# Antibody replacements against a CBS domain protein

The target is a CBS domain protein from Oscillospiraceae.

Target sequence: MQETVNDVMSKKVVAVLPGDTLEEAARLMKEHDVGVLPVVSGGELKGLVTDRDIVLQCVAAGKEPSQVKAYQIMTKDVVSVSPGHTVSEAARLMGKEQIRRLPVIKDGVIDGMISMADIARRHAGPEVAAAISEISEPFSGIAGAVRTR

Starting antibody Fv, numbered sequentially along each chain: VH: DVQLQESGPSLVKPSQTLSLTCSVTGDSDIYDDYSWIRKFPGNRLEYMGYVNADENTYYNPSLKSRISITRDTSKNQYYLDLNSVTTEDTATYYCANDNLKYWGQGTLVTVSA VL: DIVLTQSPATLSVTPGNSVSLSCRASQSIGFKLHWYQQKSHESPRLLIKAAFQLMSGIPSRFSGSGSGTDFTLSINSVETEDFGMYFCQQSQSFPKTFGGGTKLEIK

A model of the two together, with the target as the first chain:
């Protein structure tokens, strides 16, 4: 069969707790060179925080990152995949959701993260090309600056 | 694990306020939101609203003028007040967490003269 | 409000056979469709989150599919413990709304 999410995903999950500050989240994003962090409690995925969320909902709102907690701005109801999903399925989902990273959930617990970059290193098929096209649509660049989700 | 339990009167007279308490025990997430849902006779479910960890509230517009949801996070308790009830408010009332994974047992409240 | 229409209203099945339950949304909700089972005198039980994510402790004979407006809950080889009410619920737009339910009953 085709490669699965388990074969390709990053097992190292850099995450924050719901009660961690946005300052902590930003520090982790910088240290690990990521634009998105899962918010996890008891192994369970609670949401996602992006660098865009921090800019728009904290900094632009005039709030102190050391005083705002991840749960206050995180995106809930996050779409995820399982380790058993195919890479093609994950790529299609990234395109439809216009995102470049998906959490991987096994038995209700976060098991890893999979990125379009992870997929591209292993597989340059039609599903990857389509997903890159959908993620790159003009809406993601409307504010005149390069943006990531 | 997390357990939710509703408590309050099972019979309320029309025009009165229905008041229910949701008590949460176990490994609960104090940063979670808590919701009230009701199930009418005939199996129709209605989402009533929620209170978030910052005590901000969000109500179904169909109930906005009559509903109040509050919380006491230190007691891990969540409260529903529904004012000016009628017989059409007869339902089983549930509390649940944000993603509606954990539900209480439900409590039947009958509104009758 | 987003209206969820479930069909059929009642589904009679002999244990061992497979069934599919339909939920249709009045507008696109992406993958934010969740499936619940409710047996008599019990609280709703979350089976499937986000269209296809099977919850921990739910038998693998349950699966979900669909996106946008059309969603399906499938049960392979129905067991006697599976009979009861099934509801879909959307979380894309506030307020959250539920479908009218499908009653799964023994044939």
């Amino acid at each position: 069969m085709q490669e699965t999410v388990n074969d390709v995903m990053s097992k190292k999950v850099v995450a924050v707790l719901p009660g961690d500050t946005l300052e902590e989240a930003a520090r982790l994003m910088k240290e690990h060179d990521v634009g998105v962090l899962p918010v996890v409690s008891g192994g369970e995925l609670k949401g996602l925080v992006t660098d865009r969320d921090i800019v728009l909902q904290c900094v632009a709102a005039g709030k102190e990152p050391s005083q705002v907690k991840a749960y206050q701005i995180m995106t809930k109801d996050v779409v995820s995949v399982s380790p058993g999903h195919t890479v093609s399925e994950a790529a299609r989902l990234m395109g439809k959701e216009q995102i470049r990273r998906l959490p991987v959930i096994k038995d209700g617990v976060i098991d890893g993260m999979i990125s379009m970059a992870d997929i591209a290193r292993r597989h340059a098929g039609p599903e990857v090309a389509a997903a890159i096209s959908e993620i790159s649509e003009p809406f993601s660049g409307i504010a005149g600056a390069v943006r990531t989700r | 694990d997390v357990q939710l339990q509703e408590s309050g009167p099972s019979l309320v007279k029309p025009s009165q306020t229905l008041s229910l308490t949701c008590s949460v025990t176990g490994d609960s997430d104090i940063y979670d939101d808590y919701s009230w849902i009701r199930k009418f006779p005939g199996n129709r479910l209605e989402y009533m609203g929620y209170v978030n960890a910052d005590e901000n509230t969000y109500y179904n517009p169909s109930l906005k003028s009559r509903i109040s949801i509050t919380r006491d996070t230190s007691k891990n308790q969540y409260y529903l007040d529904l004012n000016s009830v009628t017989t059409e408010d007869t339902a089983t009332y549930y509390c649940a967490n944000d993603n509606l994974k954990y539900w209480g047992q439900g409590t039947l409240v009958t509104v009758s003269a | 409000d987003i209206v969820l229409t479930q069909s059929p209203a009642t589904l009679s099945v002999t244990p061992g056979n497979s069934v599919s339950l339909s939920c249709r949304a009045s507008q696109s909700i992406g993958f934010k469709l969740h499936w619940y089972q409710q047996k008599s005198h019990e609280s709703p039980r979350l089976l499937i989150k986000a269209a296809f994510q099977l919850m921990s402790g739910i038998p693998s004979r349950f699966s979900g599919s669909g996106s946008g407006t059309d969603f399906t809950l499938s049960i392979n080889s129905v067991e006697t413990e599976d009979f009861g009410m099934y509801f879909c619920q959307q979380s894309q737009s506030f307020p959250k709304t539920f479908g009218g339910g499908t009653k799964l009953e023994i044939k």

All structures and outcomes here are computed predictions, and none has been confirmed by experiment.

## Design 1: heavy-chain p.Tyr31Trp/p.Lys101Asp, light-chain p.Phe31Met

Heavy-chain Tyr31 (CDR-H1) rests against target Pro18, Gly19 and Tyr71 and hydrogen-bonds to Lys69. Heavy-chain Lys101 (CDR-H3) forms a salt bridge with target Glu44. Light-chain Phe31 (CDR-L1) lies against target Val79, Leu93 and Glu97. Claim: this variant binds better than the starting design. Agree or disagree?

Prediction: Disagree; it binds far worse, with no reliable placement on the target. Reshaped aromatic contacts and a charge reversal beside target Glu44 could each contribute.

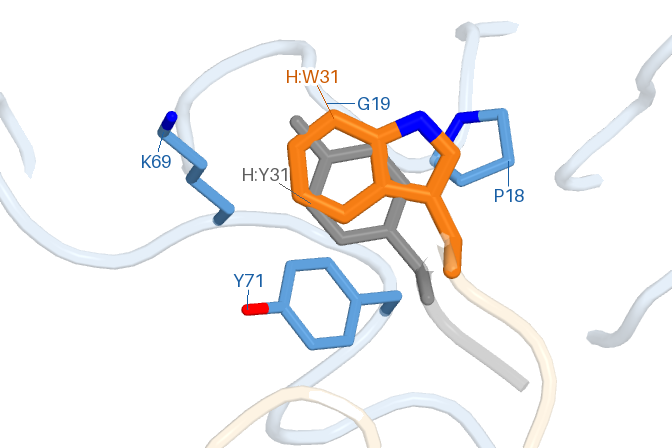
Heavy-chain p.Tyr31Trp with target Pro18, Gly19, Lys69 and Tyr71, showing the old side chain in gray, the new in orange and the target in blue. Each close-up shows one of several predicted models, with close polar atoms joined by dashes; the discussion ignores those that don't recur across predictions.

## Design 2: heavy-chain p.Asp54Thr/p.Tyr102Phe, light-chain p.Ser56Ala

Heavy-chain Asp54 (CDR-H2) hydrogen-bonds to the target's helical Tyr71 and Gln72, while heavy-chain Tyr102 grazes target Glu44. Light-chain Ser56 (CDR-L2) touches target Asp107. Is binding preserved?

Prediction: No, it is greatly reduced, and no dependable complex emerges. Threonine may be unable to reproduce aspartate's hydrogen bonds, though the replacements are not tested separately.

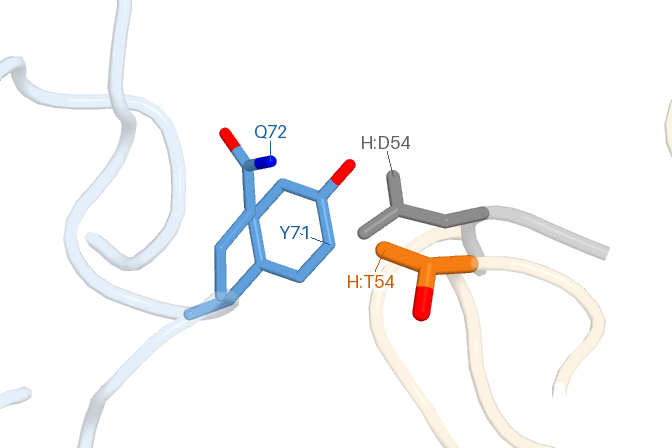
Heavy-chain p.Asp54Thr with target Tyr71 and Gln72.

## Design 3: heavy-chain p.Asp98Asn, light-chain p.Lys32Gln/p.Phe52Gly

Heavy-chain Asp98 (CDR-H3) pairs with target Lys76. Light-chain Lys32 touches target Asp77, and light-chain Phe52 covers target Val79, Ser80 and His85. Is binding gained or reduced?

Prediction: Sharply reduced, with the binding mode unresolved. Removing complementary charges and an aromatic ring probably weakens the hold on this target loop.

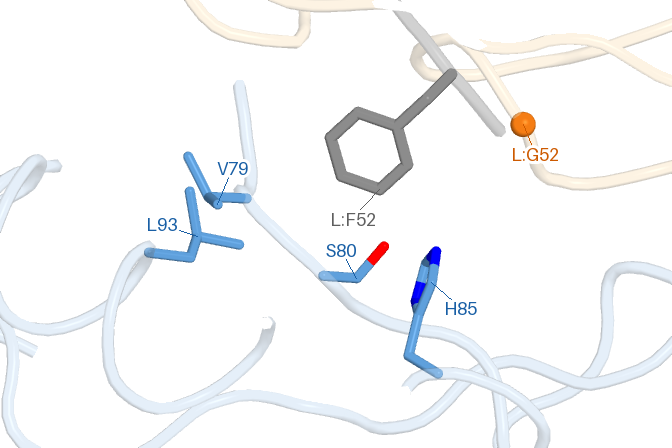
Light-chain p.Phe52Gly with target Val79, Ser80, His85 and Leu93.

## Design 4: heavy-chain p.Asn52Arg, light-chain p.Ser56Leu/p.Lys96Arg

Heavy-chain Asn52 (CDR-H2) and light-chain Lys96 (CDR-L3) make no lasting target contact. Light-chain Ser56 touches target Asp107. Does this variant gain or lose affinity, and why?

Prediction: It gains affinity, becoming the best design so far. Heavy-chain Arg52 lies against target Gln72 and hydrogen-bonds to its backbone, despite the like charge of target Lys76 nearby. Light-chain Arg96 forms a salt bridge with target Asp77, and light-chain Leu56 keeps the Asp107 contact.

Elsewhere, heavy-chain Asp29 and Asn99 gain hydrogen bonds to target Ser41 and Glu44, while heavy-chain Asp54 loses its bond to target Tyr71 and heavy-chain Lys101 its salt bridge. Arginine's reach and hydrogen-bonding capacity plausibly help, but credit belongs to the set.

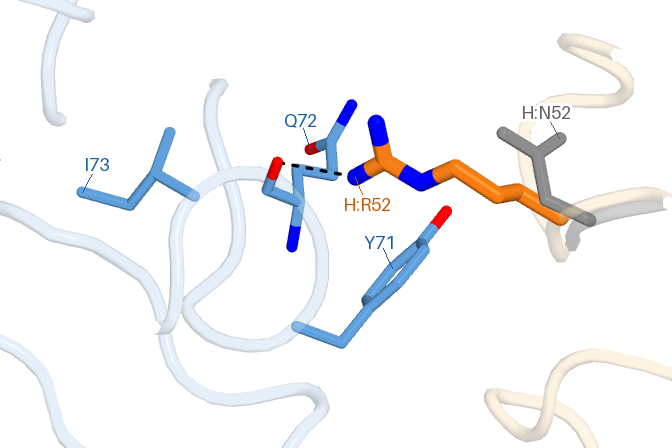
Heavy-chain p.Asn52Arg with target Tyr71, Gln72 and Ile73.

## Design 5: heavy-chain p.Tyr31Ser/p.Asp32Val, light-chain p.Ser91Glu

In design 4, heavy-chain Tyr31 keeps its original contacts, and heavy-chain Asp32 brushes target Lys46. Light-chain Ser91 (CDR-L3) sits against target Asp77. What is the verdict?

Prediction: Strongly detrimental. The antibody docks differently: heavy-chain Ser31 touches only target Tyr71, heavy-chain Val32 grazes target Pro18, and light-chain Glu91 bonds to the target's Gly42 backbone. Losing the ring and crowding target Asp77 with a larger side chain may disfavor the earlier arrangement.

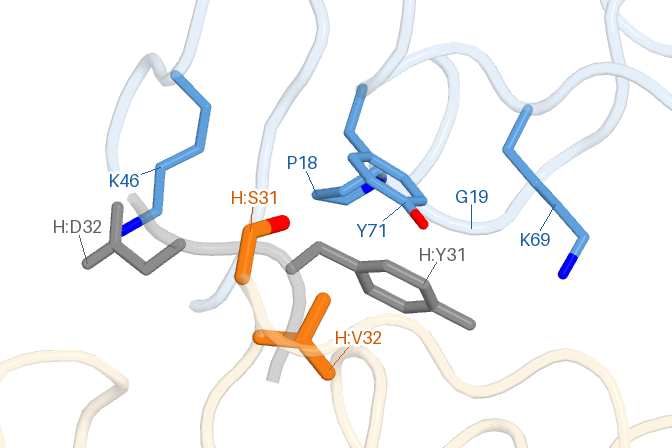
Heavy-chain p.Tyr31Ser/p.Asp32Val with target Pro18, Gly19, Lys46, Lys69 and Tyr71.

## Design 6: heavy-chain p.Asp54Asn, light-chain p.Gly30Asn/p.Leu56Ile

Heavy-chain Asp54 now only skims target Tyr71 and Gln72. Light-chain Gly30 grazes target Glu97, and light-chain Leu56 meets target Asp107. Claim: this variant binds better than design 4. Agree or disagree?

Prediction: Disagree; it binds much worse. Heavy-chain Asn54 bonds to the target's Gln72 backbone and light-chain Asn30 to target Lys96 and Glu97, while light-chain Ile56 hardly reaches Asp107. The antibody shifts, and heavy-chain Arg52 leaves target Gln72 for Met74 and Lys76. The new hydrogen bonds apparently do not compensate.

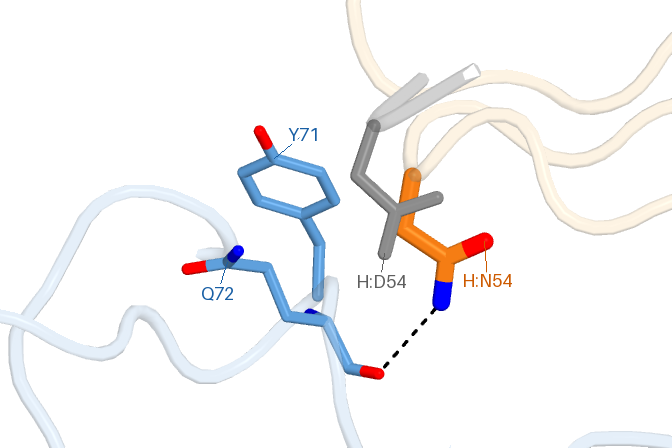
Heavy-chain p.Asp54Asn with target Tyr71 and Gln72.

## Design 7: heavy-chain p.Asp98Ser, light-chain p.Phe31Leu/p.Lys32Ile

Heavy-chain Asp98 pairs with target Lys76. Light-chain Phe31 contacts target Val79, Leu93 and Lys96, and light-chain Lys32 meets target Asp77. Is binding preserved?

Prediction: No, it falls steeply, leaving no credible docking. As in design 3, charges facing the target's Lys76 and Asp77 disappear, which may matter alongside the lost ring.

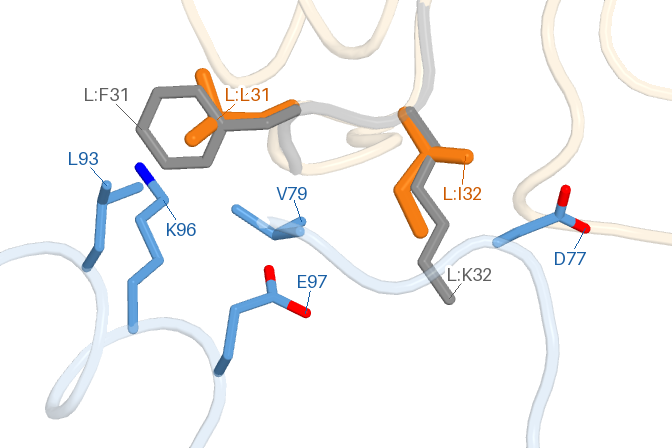
Light-chain p.Phe31Leu/p.Lys32Ile, overlaid on the earlier pose, with target Asp77, Val79, Leu93, Lys96 and Glu97.

## Design 8: heavy-chain p.Ala53Glu, light-chain p.Gln53Glu/p.Leu56Ser

Heavy-chain Ala53 sits against target Tyr71. Light-chain Gln53 (CDR-L2) hydrogen-bonds to target Ser80 through both its side chain and backbone, and light-chain Leu56 touches target Asp107. Is binding gained or reduced?

Prediction: Greatly reduced, with no settled placement. Light-chain Ser56 is already tolerated in the starting design. One suspect is the large, charged heavy-chain Glu53 where a methyl group met the target's ring.

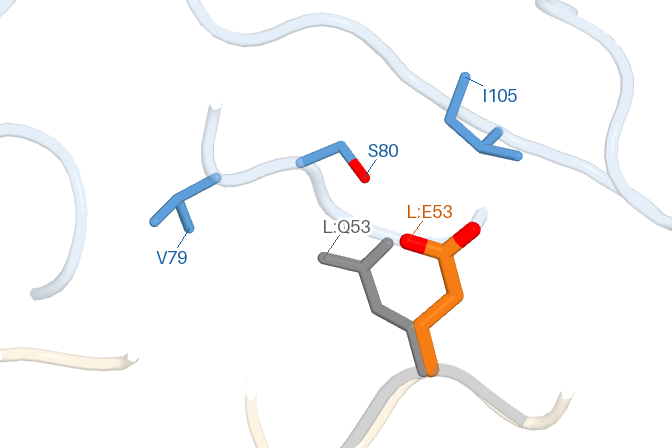
Light-chain p.Gln53Glu, overlaid on the earlier pose, with target Val79, Ser80 and Ile105.

## Design 9: heavy-chain p.Tyr31Phe/p.Asp98Gly, light-chain p.Gln53Glu

Heavy-chain Tyr31 bonds to target Lys69, heavy-chain Asp98 pairs with target Lys76, and light-chain Gln53 bonds to target Ser80. Does this variant gain or lose affinity, and why?

Prediction: It loses much of its affinity, and its position is uncertain. Phenylalanine keeps the ring without the hydroxyl, and glycine cannot form a salt bridge; either loss could contribute.

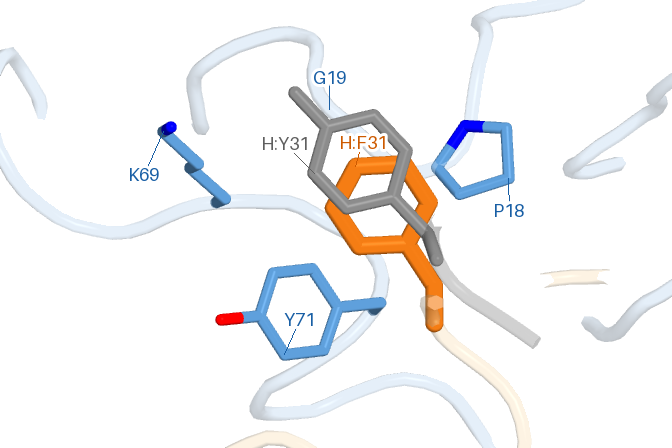
Heavy-chain p.Tyr31Phe with target Pro18, Gly19, Lys69 and Tyr71.

## Design 10: heavy-chain p.Tyr31Phe/p.Asp33Ser, light-chain p.Leu56Phe

Heavy-chain Tyr31 meets target Pro18, Gly19, Lys69 and Tyr71, and heavy-chain Asp33 (CDR-H1) forms a salt bridge with target Lys76. Light-chain Leu56 touches target Asp107. What is the verdict?

Prediction: Highly detrimental, with no trustworthy complex. Target Lys76 may need both its aspartate partners, although the other replacements confound that reading.

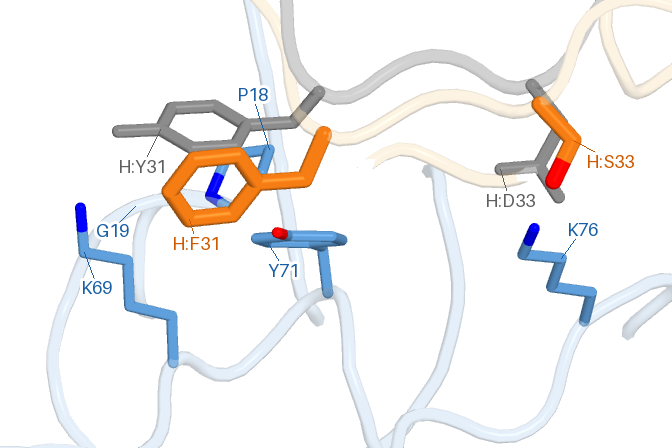
Heavy-chain p.Tyr31Phe/p.Asp33Ser, overlaid on the earlier pose, with target Pro18, Gly19, Lys69, Tyr71 and Lys76.

## Design 11: light-chain p.Ile29Val/p.Phe94Asp

Neither light-chain Ile29 (CDR-L1) nor Phe94 (CDR-L3) consistently touches the target. Claim: this variant binds better than design 4. Agree or disagree?

Prediction: Agree, it binds better and becomes the best design so far. Neither new residue makes a lasting contact. Light-chain Lys49 takes over the salt bridge to target Asp77 from light-chain Arg96, while heavy-chain Asn99 releases target Glu44 and light-chain Phe52 leaves target His85. The contacts do not clearly explain the gain.

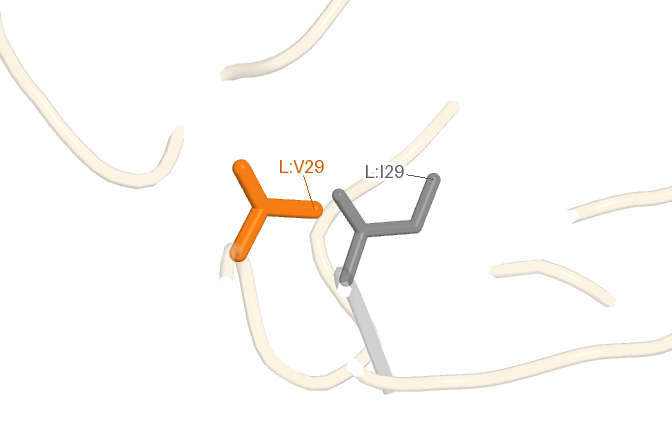
Light-chain p.Ile29Val, with no target residue close enough to draw.

## Design 12: heavy-chain p.Ala53Trp/p.Asp54Met, light-chain p.Ser91Asn

In design 11, heavy-chain Ala53 and Asp54 meet target Tyr71, with Asp54 also bonding to target Gln72. Light-chain Ser91 hydrogen-bonds to target Asp77. Is binding preserved?

Prediction: No, it is much reduced, and docking is unreliable. All three side chains grow, suggesting crowding, and methionine is a poor hydrogen-bond partner.

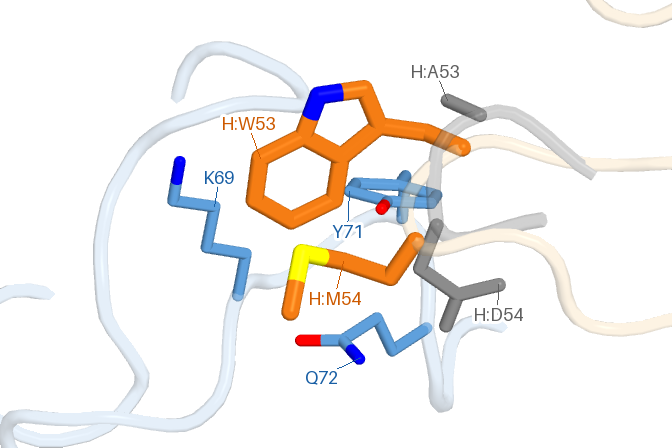
Heavy-chain p.Ala53Trp/p.Asp54Met, overlaid on the earlier pose, with target Lys69, Tyr71 and Gln72.

## Design 13: heavy-chain p.Asp29His/p.Asp54Asn, light-chain p.Ser91Arg

Heavy-chain Asp29 (CDR-H1) pairs with Lys46 on a target strand. Heavy-chain Asp54 bonds to target Tyr71 and Gln72, and light-chain Ser91 to target Asp77. Is binding gained or reduced?

Prediction: Sharply reduced. Heavy-chain His29 loses contact, heavy-chain Asn54 bonds to the target's Gln72 backbone, and light-chain Arg91 forms a salt bridge with target Asp77. The antibody shifts and heavy-chain Arg52 loses its hold on the target helix, as in design 6. Their shared p.Asp54Asn is a suspect, but is never isolated.

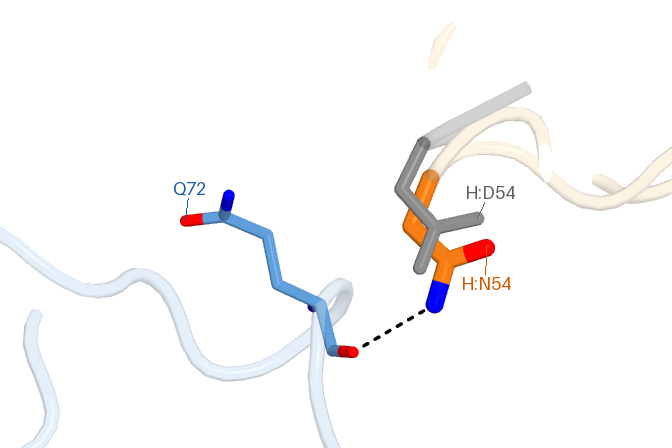
Heavy-chain p.Asp54Asn with target Gln72, the old binder overlaid on the new pose.

## Design 14: heavy-chain p.Asp54Gly/p.Asp98Ser, light-chain p.Gln53Asp

Heavy-chain Asp54 and Asp98 engage target Gln72 and Lys76, respectively, and light-chain Gln53 bonds to target Ser80. Does this variant gain or lose affinity, and why?

Prediction: It loses affinity heavily and finds no convincing placement. Both heavy-chain carboxylates vanish, and the shorter light-chain Asp53 may not reach target Ser80.

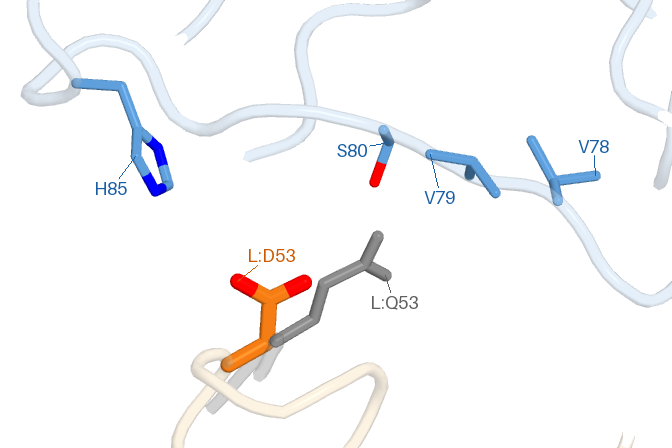
Light-chain p.Gln53Asp with target Val78, Val79, Ser80 and His85.

## Design 15: heavy-chain p.Tyr31Gly/p.Arg52Lys/p.Asp98Tyr

Heavy-chain Tyr31 covers target Pro18, Gly19 and Tyr71. Heavy-chain Arg52 bonds to the target backbone at Tyr71 and Gln72, and heavy-chain Asp98 pairs with target Lys76. What is the verdict?

Prediction: Severely detrimental, with no clear binding mode. Losing the ring's fit, arginine's branched hydrogen-bond donor and the salt bridge together is probably too costly.

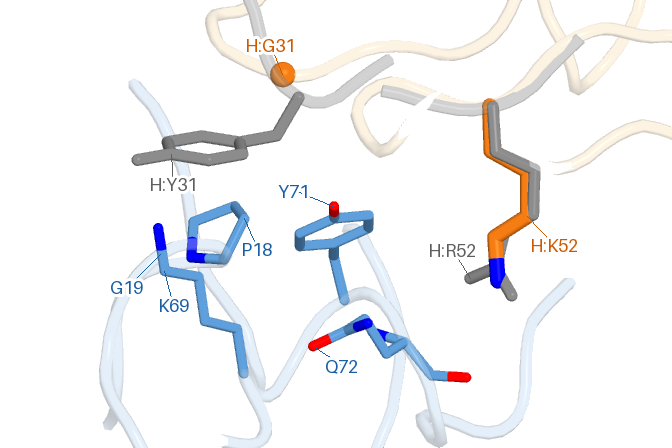
Heavy-chain p.Tyr31Gly/p.Arg52Lys, overlaid on the earlier pose, with target Pro18, Gly19, Lys69, Tyr71 and Gln72.

## Design 16: heavy-chain p.Ile30Arg/p.Tyr34Arg, light-chain p.Gln53Glu

Heavy-chain Ile30 and Tyr34 (CDR-H1) have no persistent target contact. Light-chain Gln53 bonds to the side chain and backbone of target Ser80. Claim: this variant binds better than design 11. Agree or disagree?

Prediction: Agree, it binds better and is carried forward. Neither arginine steadily touches the target, and light-chain Glu53 keeps only the side-chain bond to target Ser80. Heavy-chain Asp29 settles against target Ser41, while light-chain Lys49 eases away from target Asp77. These contacts leave the gain unexplained. Light-chain Glu53 is tolerated here, suggesting that its companion replacements hurt designs 8 and 9.

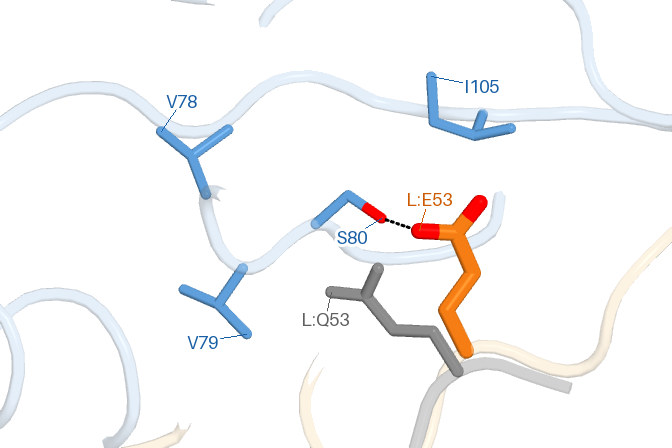
Light-chain p.Gln53Glu with target Val78, Val79, Ser80 and Ile105.

## The final design

Design 16 is the best overall, with a confidently modelled interface and far better predicted binding than the start. It carries heavy-chain p.Ile30Arg/p.Tyr34Arg/p.Asn52Arg and light-chain p.Ile29Val/p.Gln53Glu/p.Ser56Leu/p.Phe94Asp/p.Lys96Arg.

Final sequences: VH: DVQLQESGPSLVKPSQTLSLTCSVTGDSDRYDDRSWIRKFPGNRLEYMGYVRADENTYYNPSLKSRISITRDTSKNQYYLDLNSVTTEDTATYYCANDNLKYWGQGTLVTVSA VL: DIVLTQSPATLSVTPGNSVSLSCRASQSVGFKLHWYQQKSHESPRLLIKAAFELMLGIPSRFSGSGSGTDFTLSINSVETEDFGMYFCQQSQSDPRTFGGGTKLEIK

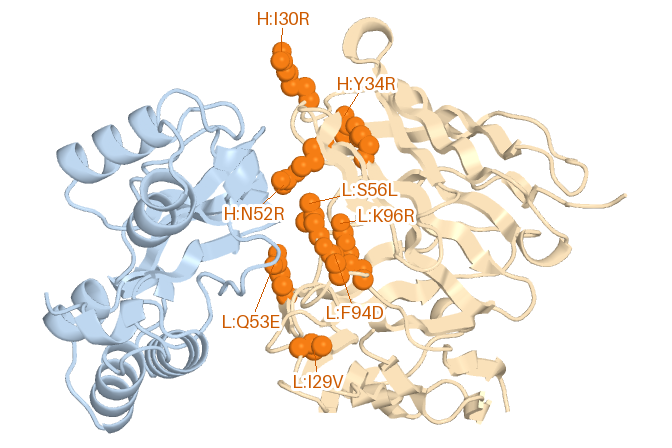
The final complex, with the target pale blue, the binder pale orange and side chains that differ from the start as orange spheres.

## What this target wants

Because replacements always come in groups, preferences at single positions are inferences.

On the heavy-chain side, the predictions favor aspartates at 33 and 98 around target Lys76, and at 29 facing target Lys46. They favor tyrosine at 31 against target Pro18, Gly19 and Tyr71. The target helix at Tyr71 and Gln72 suits a long hydrogen-bond donor, a small residue and an acceptor: heavy-chain Arg52, Ala53 and Asp54.

On the light-chain side, they favor aromatic Phe31 and Phe52 around target Leu93 and Val79, with Lys32 and a small, polar Ser91 beside target Asp77. Light-chain Gln53 or Glu53 can bond to target Ser80, and light-chain Leu56 touches target Asp107.

The predictions disfavor removing those aspartates or rings, enlarging heavy-chain Ala53 or light-chain Ser91, and adding contacts that displace existing ones. Each predicted gain leaves these anchors intact and includes replacements at positions that previously lacked steady target contact.